Researcher: The target is a DUF2617 family protein from Leifsonia: MTAPDPHVLAPGLAPTPFSAAEIRAGCPAGRVSIVRTPDGLTAIRFAEGDDDGAWIEDTPLDETGKPSGPVERERSTWLELQEHAAFPVEHTRIDRCELLGPLEQRRCLRYTVRRGEATLVFWFAVDLPGMPIRVERTEGGVTRTTLEVIRVGF

The starting nanobody is: EVQLVESGGGLVQPGGSLRLSCAASGFTISKYAMGWFRQAPGQEREFVALIDHRWYLIDYSDSARGRFTISRDNAKNTVYLQMNSLKPEDTGVYFCAAHKFMVSVGPRDYAYWGQGTQVTVSS

Predicted complex (target, then binder):
Amino acid sequence: MTAPDPHVLAPGLAPTPFSAAEIRAGCPAGRVSIVRTPDGLTAIRFAEGDDDGAWIEDTPLDETGKPSGPVERERSTWLELQEHAAFPVEHTRIDRCELLGPLEQRRCLRYTVRRGEATLVFWFAVDLPGMPIRVERTEGGVTRTTLEVIRVGF
Amino acid sequence: EVQLVESGGGLVQPGGSLRLSCAASGFTISKYAMGWFRQAPGQEREFVALIDHRWYLIDYSDSARGRFTISRDNAKNTVYLQMNSLKPEDTGVYFCAAHKFMVSVGPRDYAYWGQGTQVTVSS
Repeated sequence: MTAPDPHVLAPGLAPTPFSAAEIRAGCPAGRVSIVRTPDGLTAIRFAEGDDDGAWIEDTPLDETGKPSGPVERERSTWLELQEHAAFPVEHTRIDRCELLGPLEQRRCLRYTVRRGEATLVFWFAVDLPGMPIRVERTEGGVTRTTLEVIRVGF
Repeated sequence: EVQLVESGGGLVQPGGSLRLSCAASGFTISKYAMGWFRQAPGQEREFVALIDHRWYLIDYSDSARGRFTISRDNAKNTVYLQMNSLKPEDTGVYFCAAHKFMVSVGPRDYAYWGQGTQVTVSS
């Protein structure tokens, strides 16, 4: 019998782009991402963590990058963070690509996930374990970006 | 015990607005993909909007985009759908739903559902 793949969380699920251990190693306290969504900008900061997880702080930002609302603070385990990208294998295609965007050129795992009549595409930069750096939704032949990481710092 | 309770539906004229609420108990909404679906008589449930804090992801169907806004209040463990510029084709029962693992599957993969709240848009 082969050893378990830490990227495969259960039967019927596609392998995740990162294991919990890889997310922990890539998300030290102080890591910050600036994320653009249809609702605006948010700073996502990893605060204090331990072997099991970390506190994560979300700060809404205005268009100049300054805080525009209260910080929301929540704890997540590293396994919970891995579970976020556990998609059904029958609806998921995975390939490698390079993505040119606000974080310059990045090697990515690209997850193409069908949801009813829509398709979501997630780009996970291999050197930035954690959340995707870009998400797109396509429905009716129209593609829109729903999430983009525009800056990362440590 | 997990429970999702929708409220805020009603009768409204075309062009009007409604705000739907979905109060959750038995789990923390920030740990789940939270969505709104709707169903007109004789139709299948269709996706309307999604908020998944774990992914910092907000998404809308094409019919909702620009008119509807999904939001959350973690302190109240509640998700909202603000519906503006309502049209007769928005009429239906609106359901709140939750799924732990992912944001991209259809209604069959959502684990928890509310009972629904009726929205009727007619002149």

Modeller: Every structure and binding outcome here comes from prediction, and none has been measured.

Researcher: The first round is Met102Val in the nanobody's CDR3, where the methionine rests against the target's Phe87. What happens?

Modeller: Predicted binding is about the same, so the starting design remains the reference. Valine leans on the target's His84 instead, perhaps trading one modest contact for another.

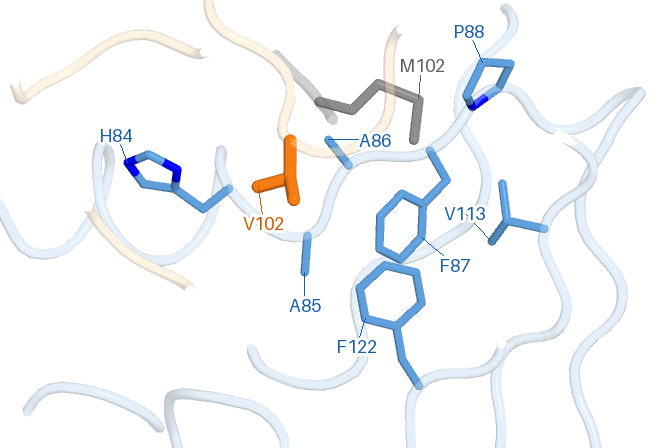
Met102Val, with the old side chain gray, the new one orange, and target residues including His84 and Phe87 blue. In every panel, a dashed line is a polar contact in that particular model; the discussion ignores those that don't recur across predictions.

Researcher: What about Phe101Gly with Gly106Asp, both in CDR3? Phe101 lies against the target's Glu83, while Gly106 has no lasting contact.

Modeller: The pair comes out ahead in the prediction and becomes the reference. The Gly101 backbone hydrogen-bonds to target His84, and Asp106 forms a salt bridge with target Arg115. The binder's Asp52 also bonds to His84, and its Leu57 meets target Val135 and Leu147. Charge pairing and reduced bulk may both contribute, but neither swap is tested alone.

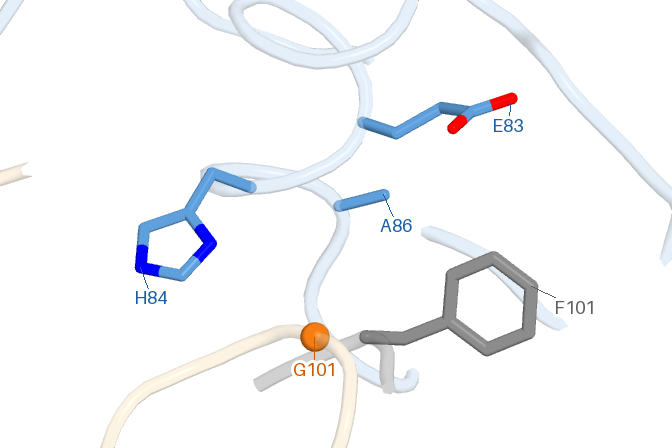
Phe101Gly beside the target's Glu83, His84 and Ala86.

Researcher: In CDR2, Ile58 sits against the target's Asp39. How does Ile58Thr fare?

Modeller: Predicted binding is much weaker than for the reference. Threonine keeps that contact and even adds a hydrogen bond to Asp39, so the contacts don't explain the drop.

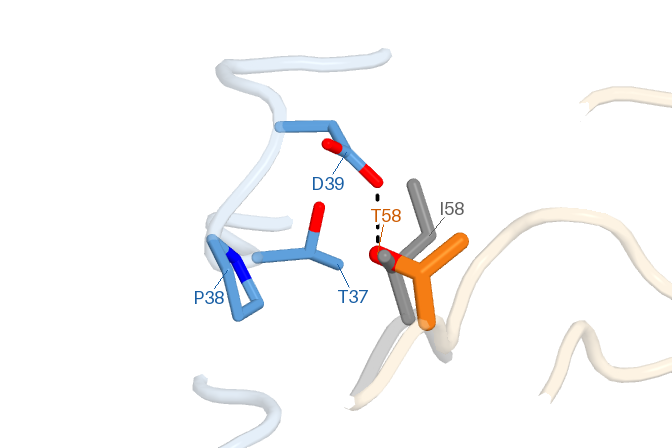
Ile58Thr near the target's Thr37, Pro38 and Asp39.

Researcher: In the reference, the binder's Met102 now touches target Phe87, Pro88 and Val113. What does Met102Gly do?

Modeller: It is expected to hurt badly, and is dropped. Glycine only grazes the target's Glu83, His84 and Arg115. With no side chain, it probably leaves the hydrophobic patch uncovered and may loosen the loop.

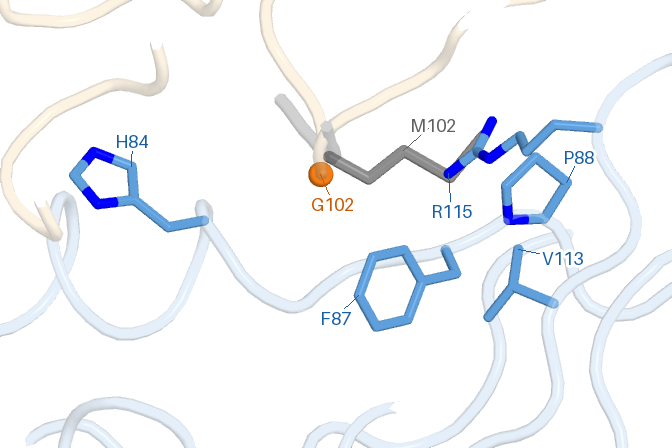
Met102Gly with target residues including Phe87, Pro88 and Val113.

Researcher: And Gly101Asn with Met102Trp? The glycine's backbone bonds to target His84, and the methionine covers that same patch.

Modeller: Predicted binding is stronger, making this the new reference. Trp102 lies against target Phe87 and Pro88, while Asn101 just brushes Glu83, His84 and Ala86. The binder's Lys31 gains a hydrogen bond to target Ser76, and its Arg72 a salt bridge to target Glu72. A broad aromatic ring plausibly suits the phenylalanine and proline, though the credit belongs to the pair.

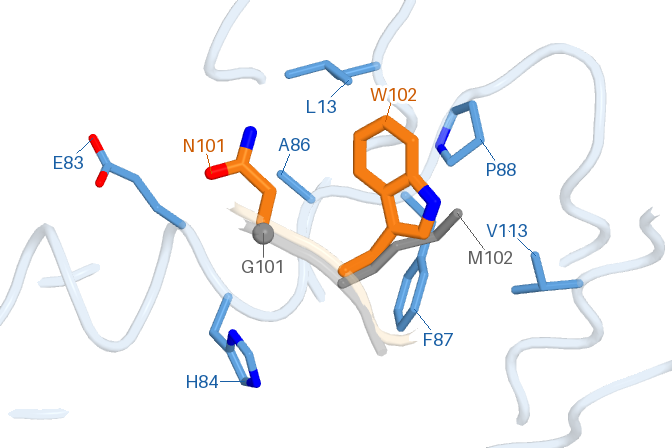
Gly101Asn and Met102Trp among the target's Glu83, His84, Phe87 and Pro88.

Researcher: Next are Asp52Thr and His53Asp in CDR2. Asp52 touches and hydrogen-bonds to target His84, and His53 bonds to target Asp58.

Modeller: That variant falls far behind in the prediction. Neither new residue holds a steady contact, and the binder's Arg72 loses its salt bridge to target Asp58. Lost polar pairing is a likely cause, and the new aspartate may also repel Asp58.

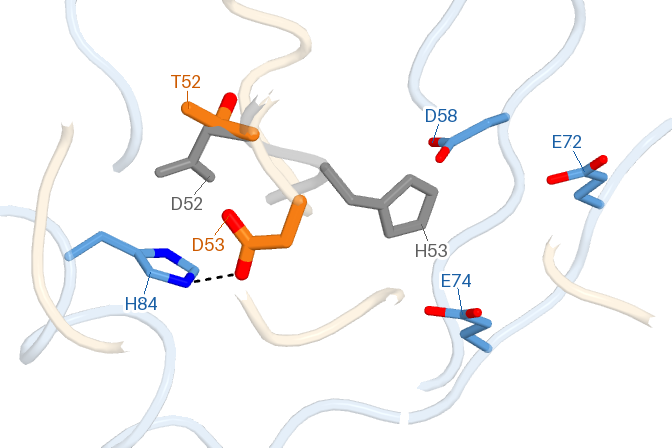
Asp52Thr and His53Asp with the target's Asp58, Glu72, Glu74 and His84.

Researcher: What of Trp55Tyr with Tyr56His, in the same loop? Trp55 nestles among target His84, Ala85, Phe87, Phe122, Phe124, Met131 and Pro132. Tyr56 touches target Thr37 and Thr42, hydrogen-bonding to the latter.

Modeller: Together they are predicted to impair binding, so the reference stands. The pose shifts. Tyr55 meets target Phe122, Pro132 and Val135 and hydrogen-bonds with His84 and Thr146, while His56 keeps only Thr37. Tyrosine may fill the largely hydrophobic pocket less well than tryptophan, but its effect isn't isolated.

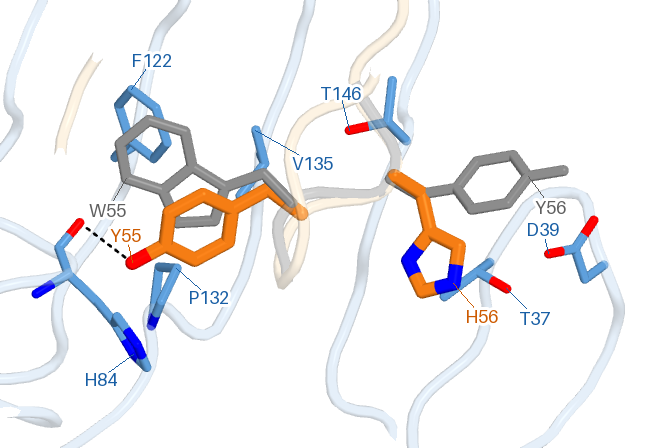
Trp55Tyr and Tyr56His near target Thr37, His84, Phe122 and Pro132, with the old binder laid onto the new pose.

Researcher: Now Tyr56Gly with Arg108Ile. Tyr56 has those threonine contacts, and Arg108 in CDR3 sits close to the target's similarly charged Arg115.

Modeller: Predicted binding is greatly reduced, and the pair is set aside. Gly56 skims target Thr37 and Ile44, Ile108 has no stable partner, and the binder's Tyr60 loses its hold on target Asp39. Any relief of charge repulsion seems outweighed, though this round can't say which swap is responsible.

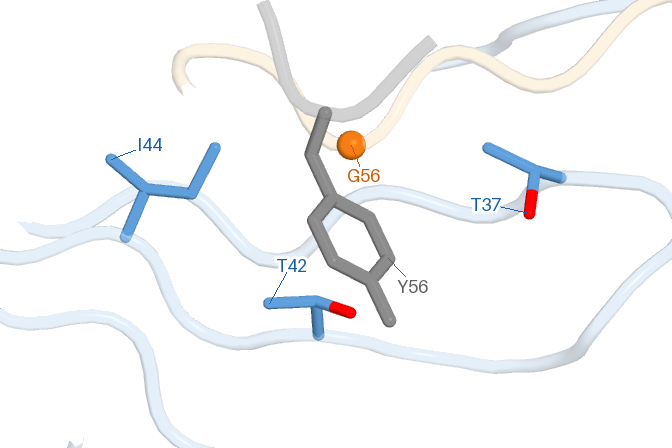
Tyr56Gly beside the target's Thr37, Thr42 and Ile44.

Researcher: How about Asp52His with Asn101Tyr? Asp52 bonds to target His84, and Asn101 lightly touches target Glu83, His84 and Ala86.

Modeller: They come out behind the reference in the prediction. His52 still touches His84 but lacks the hydrogen bond, and Tyr101 settles against target Leu13, Glu83 and Ala86. The pose shifts, and the binder's Leu57 leaves target Val135 and Leu147. The added bulk may gain local contact at the expense of the overall fit.

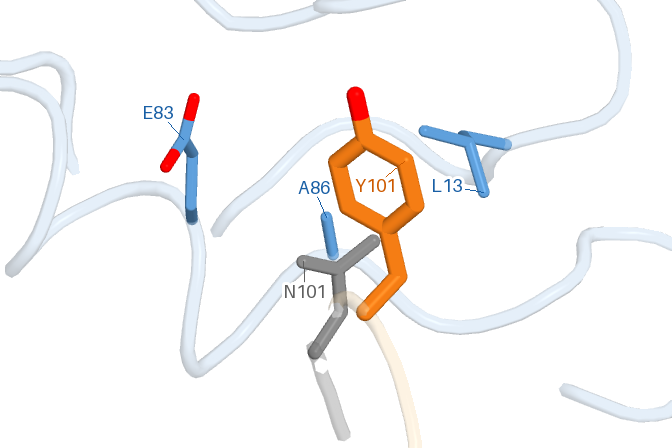
Asn101Tyr with the target's Leu13, Glu83 and Ala86.

Researcher: Take Lys31Val with Trp102Tyr. In CDR1, Lys31 touches target Glu74, bonds to Ser76 and the Arg75 backbone, and forms a salt bridge with Glu80. Trp102 covers target Phe87 and Pro88.

Modeller: This combination is expected to hurt severely. Tyr102 keeps the tryptophan's partners, but Val31 has only a backbone hydrogen bond to target His84, and the binder changes pose. Losing the lysine's polar network is a plausible cause, although the tyrosine could contribute.

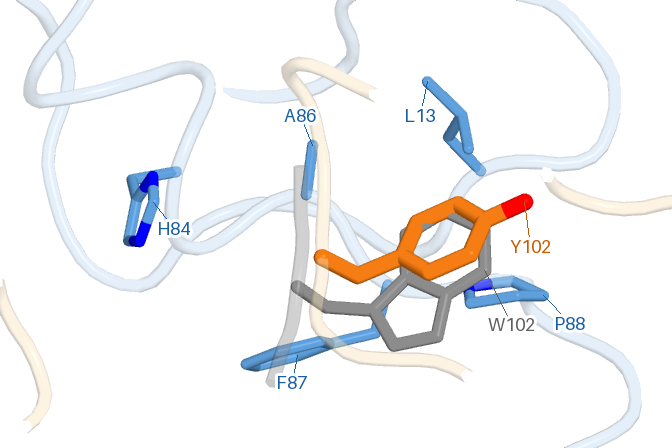
Trp102Tyr near target residues including His84, Phe87 and Pro88.

Researcher: What follows from Tyr56Trp with Trp102Lys? The tyrosine contacts target Thr37 and Thr42, and the tryptophan target Phe87 and Pro88.

Modeller: Predicted binding is far weaker. The variant can't be placed reliably on the target, so its contacts are unknown. Crowding at binder position 56, or a charge on the hydrophobic patch, might be responsible.

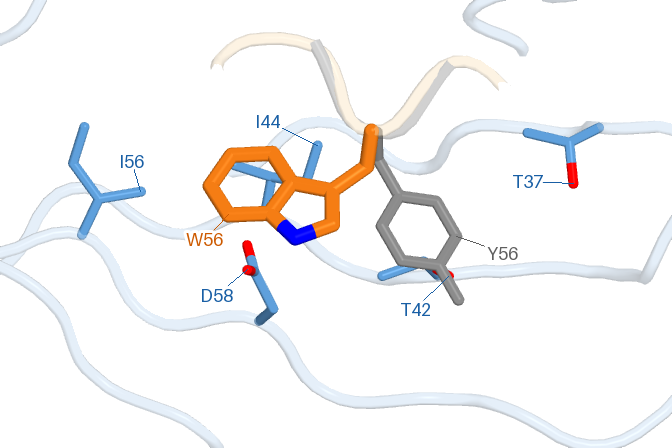
Tyr56Trp near target Thr37, Thr42 and Ile44, with the variant laid onto the earlier design's pose.

Researcher: Val103 in CDR3 rests on the target's Phe122. What does Val103Leu do?

Modeller: It is predicted to impair binding sharply, so valine stays. Leucine meets target Leu120 instead, while the binder's Trp55 loses target Met131 and its Leu57 loses target Val135. The longer side chain probably fits poorly and unsettles nearby packing.

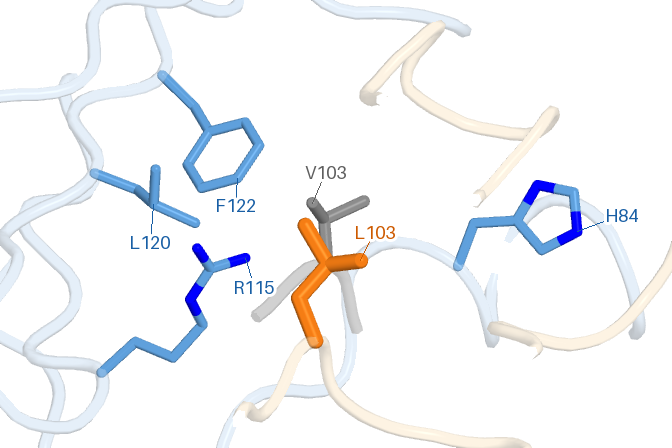
Val103Leu among the target's His84, Arg115, Leu120 and Phe122.

Researcher: And Arg54Gln with Arg108Lys? Arg54 in CDR2 lies against target His84, and Arg108 is near target Arg115.

Modeller: The prediction puts them far behind the reference. Gln54 still touches His84, Lys108 makes no steady contact, and the binder's Asp59 no longer presses against target Arg137. Such small changes don't readily account for so large a loss.

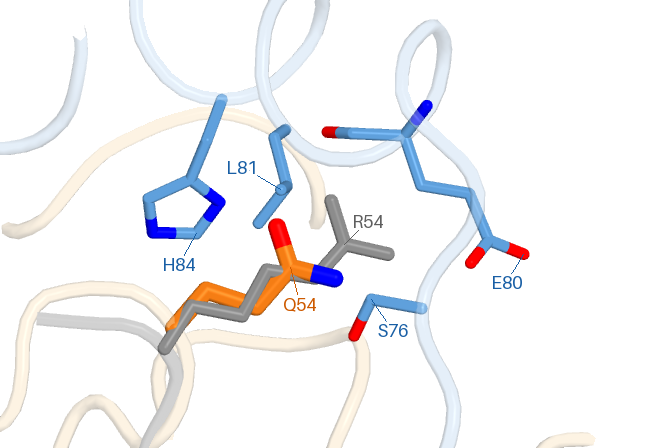
Arg54Gln with the target's Ser76, Glu80, Leu81 and His84.

Researcher: What about Lys31Thr alone? That lysine reaches target Glu74, Arg75, Ser76 and Glu80.

Modeller: Predicted binding is much reduced. Threonine makes only glancing contact with target Glu80 and His84, and the binder's Tyr60 slips off target Pro38 and Asp39. This acidic region appears to need a long, positive side chain, which also fits the earlier valine result.

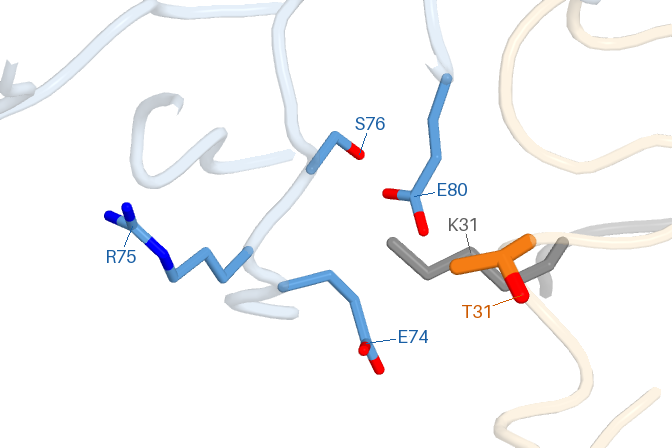
Lys31Thr beside the target's Glu74, Arg75, Ser76 and Glu80.

Researcher: The binder's Asn101 only brushes target Glu83, His84 and Ala86. How does Asn101Asp compare?

Modeller: It is expected to hurt, and asparagine is kept. Aspartate forms a salt bridge with target Arg115 in a shifted pose, where the binder's Trp55 loses target Ala85 and Phe124. The new attraction may draw the binder away from a better fit.

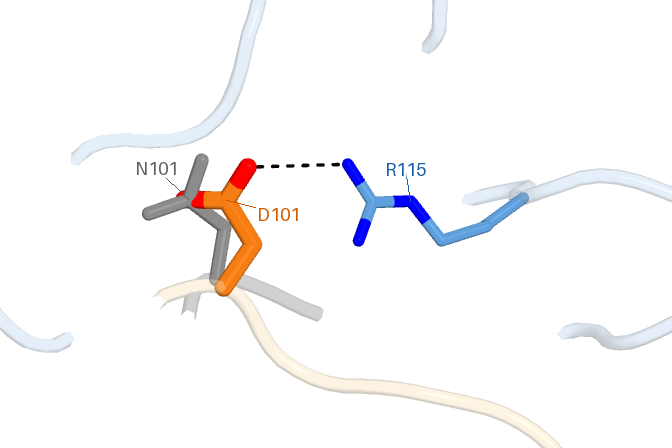
Asn101Asp and the target's Arg115, with the old binder laid onto the new pose.

Researcher: What happens with Ile58Tyr, where the binder's isoleucine touches target Asp39?

Modeller: Binding is predicted to be much weaker. Tyrosine lies on target Pro38 and hydrogen-bonds to Asp39, but the pose moves, separating binder Trp55 from target Met131 and binder Leu57 from target Val135. Since the smaller threonine also fares badly, isoleucine's shape and nonpolar character may matter more than a hydrogen bond.

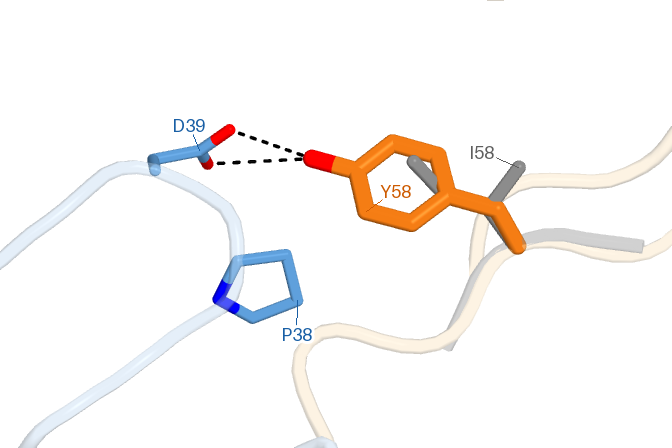
Ile58Tyr near target Pro38 and Asp39, with the old binder laid onto the new pose.

Researcher: And Tyr56Gly by itself? The tyrosine touches target Thr37 and Thr42 and hydrogen-bonds to Thr42.

Modeller: Predicted binding is improved, and this becomes the reference. Gly56 only skims target Val35, Thr37, Ile44 and Leu147, while the binder's Asp106 gains a hydrogen bond to the backbone of target Gly116. The contacts don't clearly explain the gain, though glycine may ease crowding or backbone strain. The result also points to Arg108Ile as the costly swap in the earlier pairing.

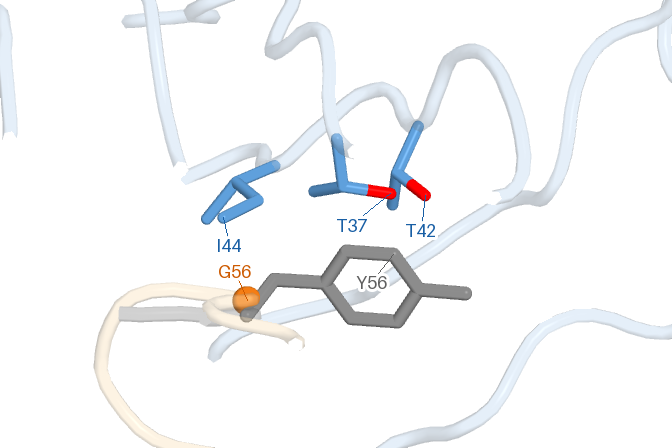
Tyr56Gly with the target's Thr37, Thr42 and Ile44.

Researcher: Which design is best overall?

Modeller: The one carrying Tyr56Gly, Phe101Asn, Met102Trp and Gly106Asp. Its predicted binding is far stronger than the starting design's, and its interface is modelled with confidence. Its sequence is: EVQLVESGGGLVQPGGSLRLSCAASGFTISKYAMGWFRQAPGQEREFVALIDHRWGLIDYSDSARGRFTISRDNAKNTVYLQMNSLKPEDTGVYFCAAHKNWVSVDPRDYAYWGQGTQVTVSS

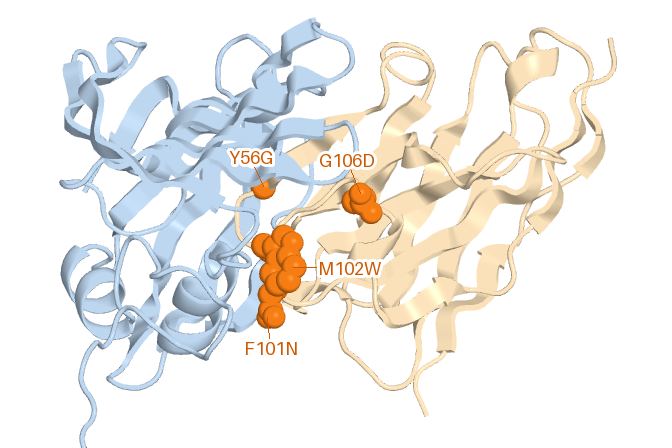
The whole final complex, with the target pale blue, the binder pale orange and the side chains that differ from the start as orange spheres.

Researcher: So what does this target want from a binder?

Modeller: The predictions favor a closely fitted hydrophobic core. The binder's Trp55 fills the pocket around target Phe122, Phe124 and Pro132, and its compact Val103 meets Phe122. Its Leu57 covers target Val135 and Leu147, and its aromatic Trp102 covers target Phe87 and Pro88.

Around that core, they favor matched polar partners: the binder's positive Lys31 for target Glu80, its Asp52 and His53 for hydrogen bonds to target His84 and Asp58, and its acidic Asp106 near target Arg115. Several of these are tested only in pairs, and Leu57 is supported by contacts alone.

Elsewhere in the binder, they favor glycine at 56, isoleucine at 58, a small neutral residue at 101 and arginine at 108, despite its positive neighbor on the target. They argue against shortening Lys31, stripping the side chain from 102, enlarging 103 or putting an acid at 101. A new hydrogen bond or salt bridge is no guarantee of stronger predicted binding, especially when the core loses contacts in exchange.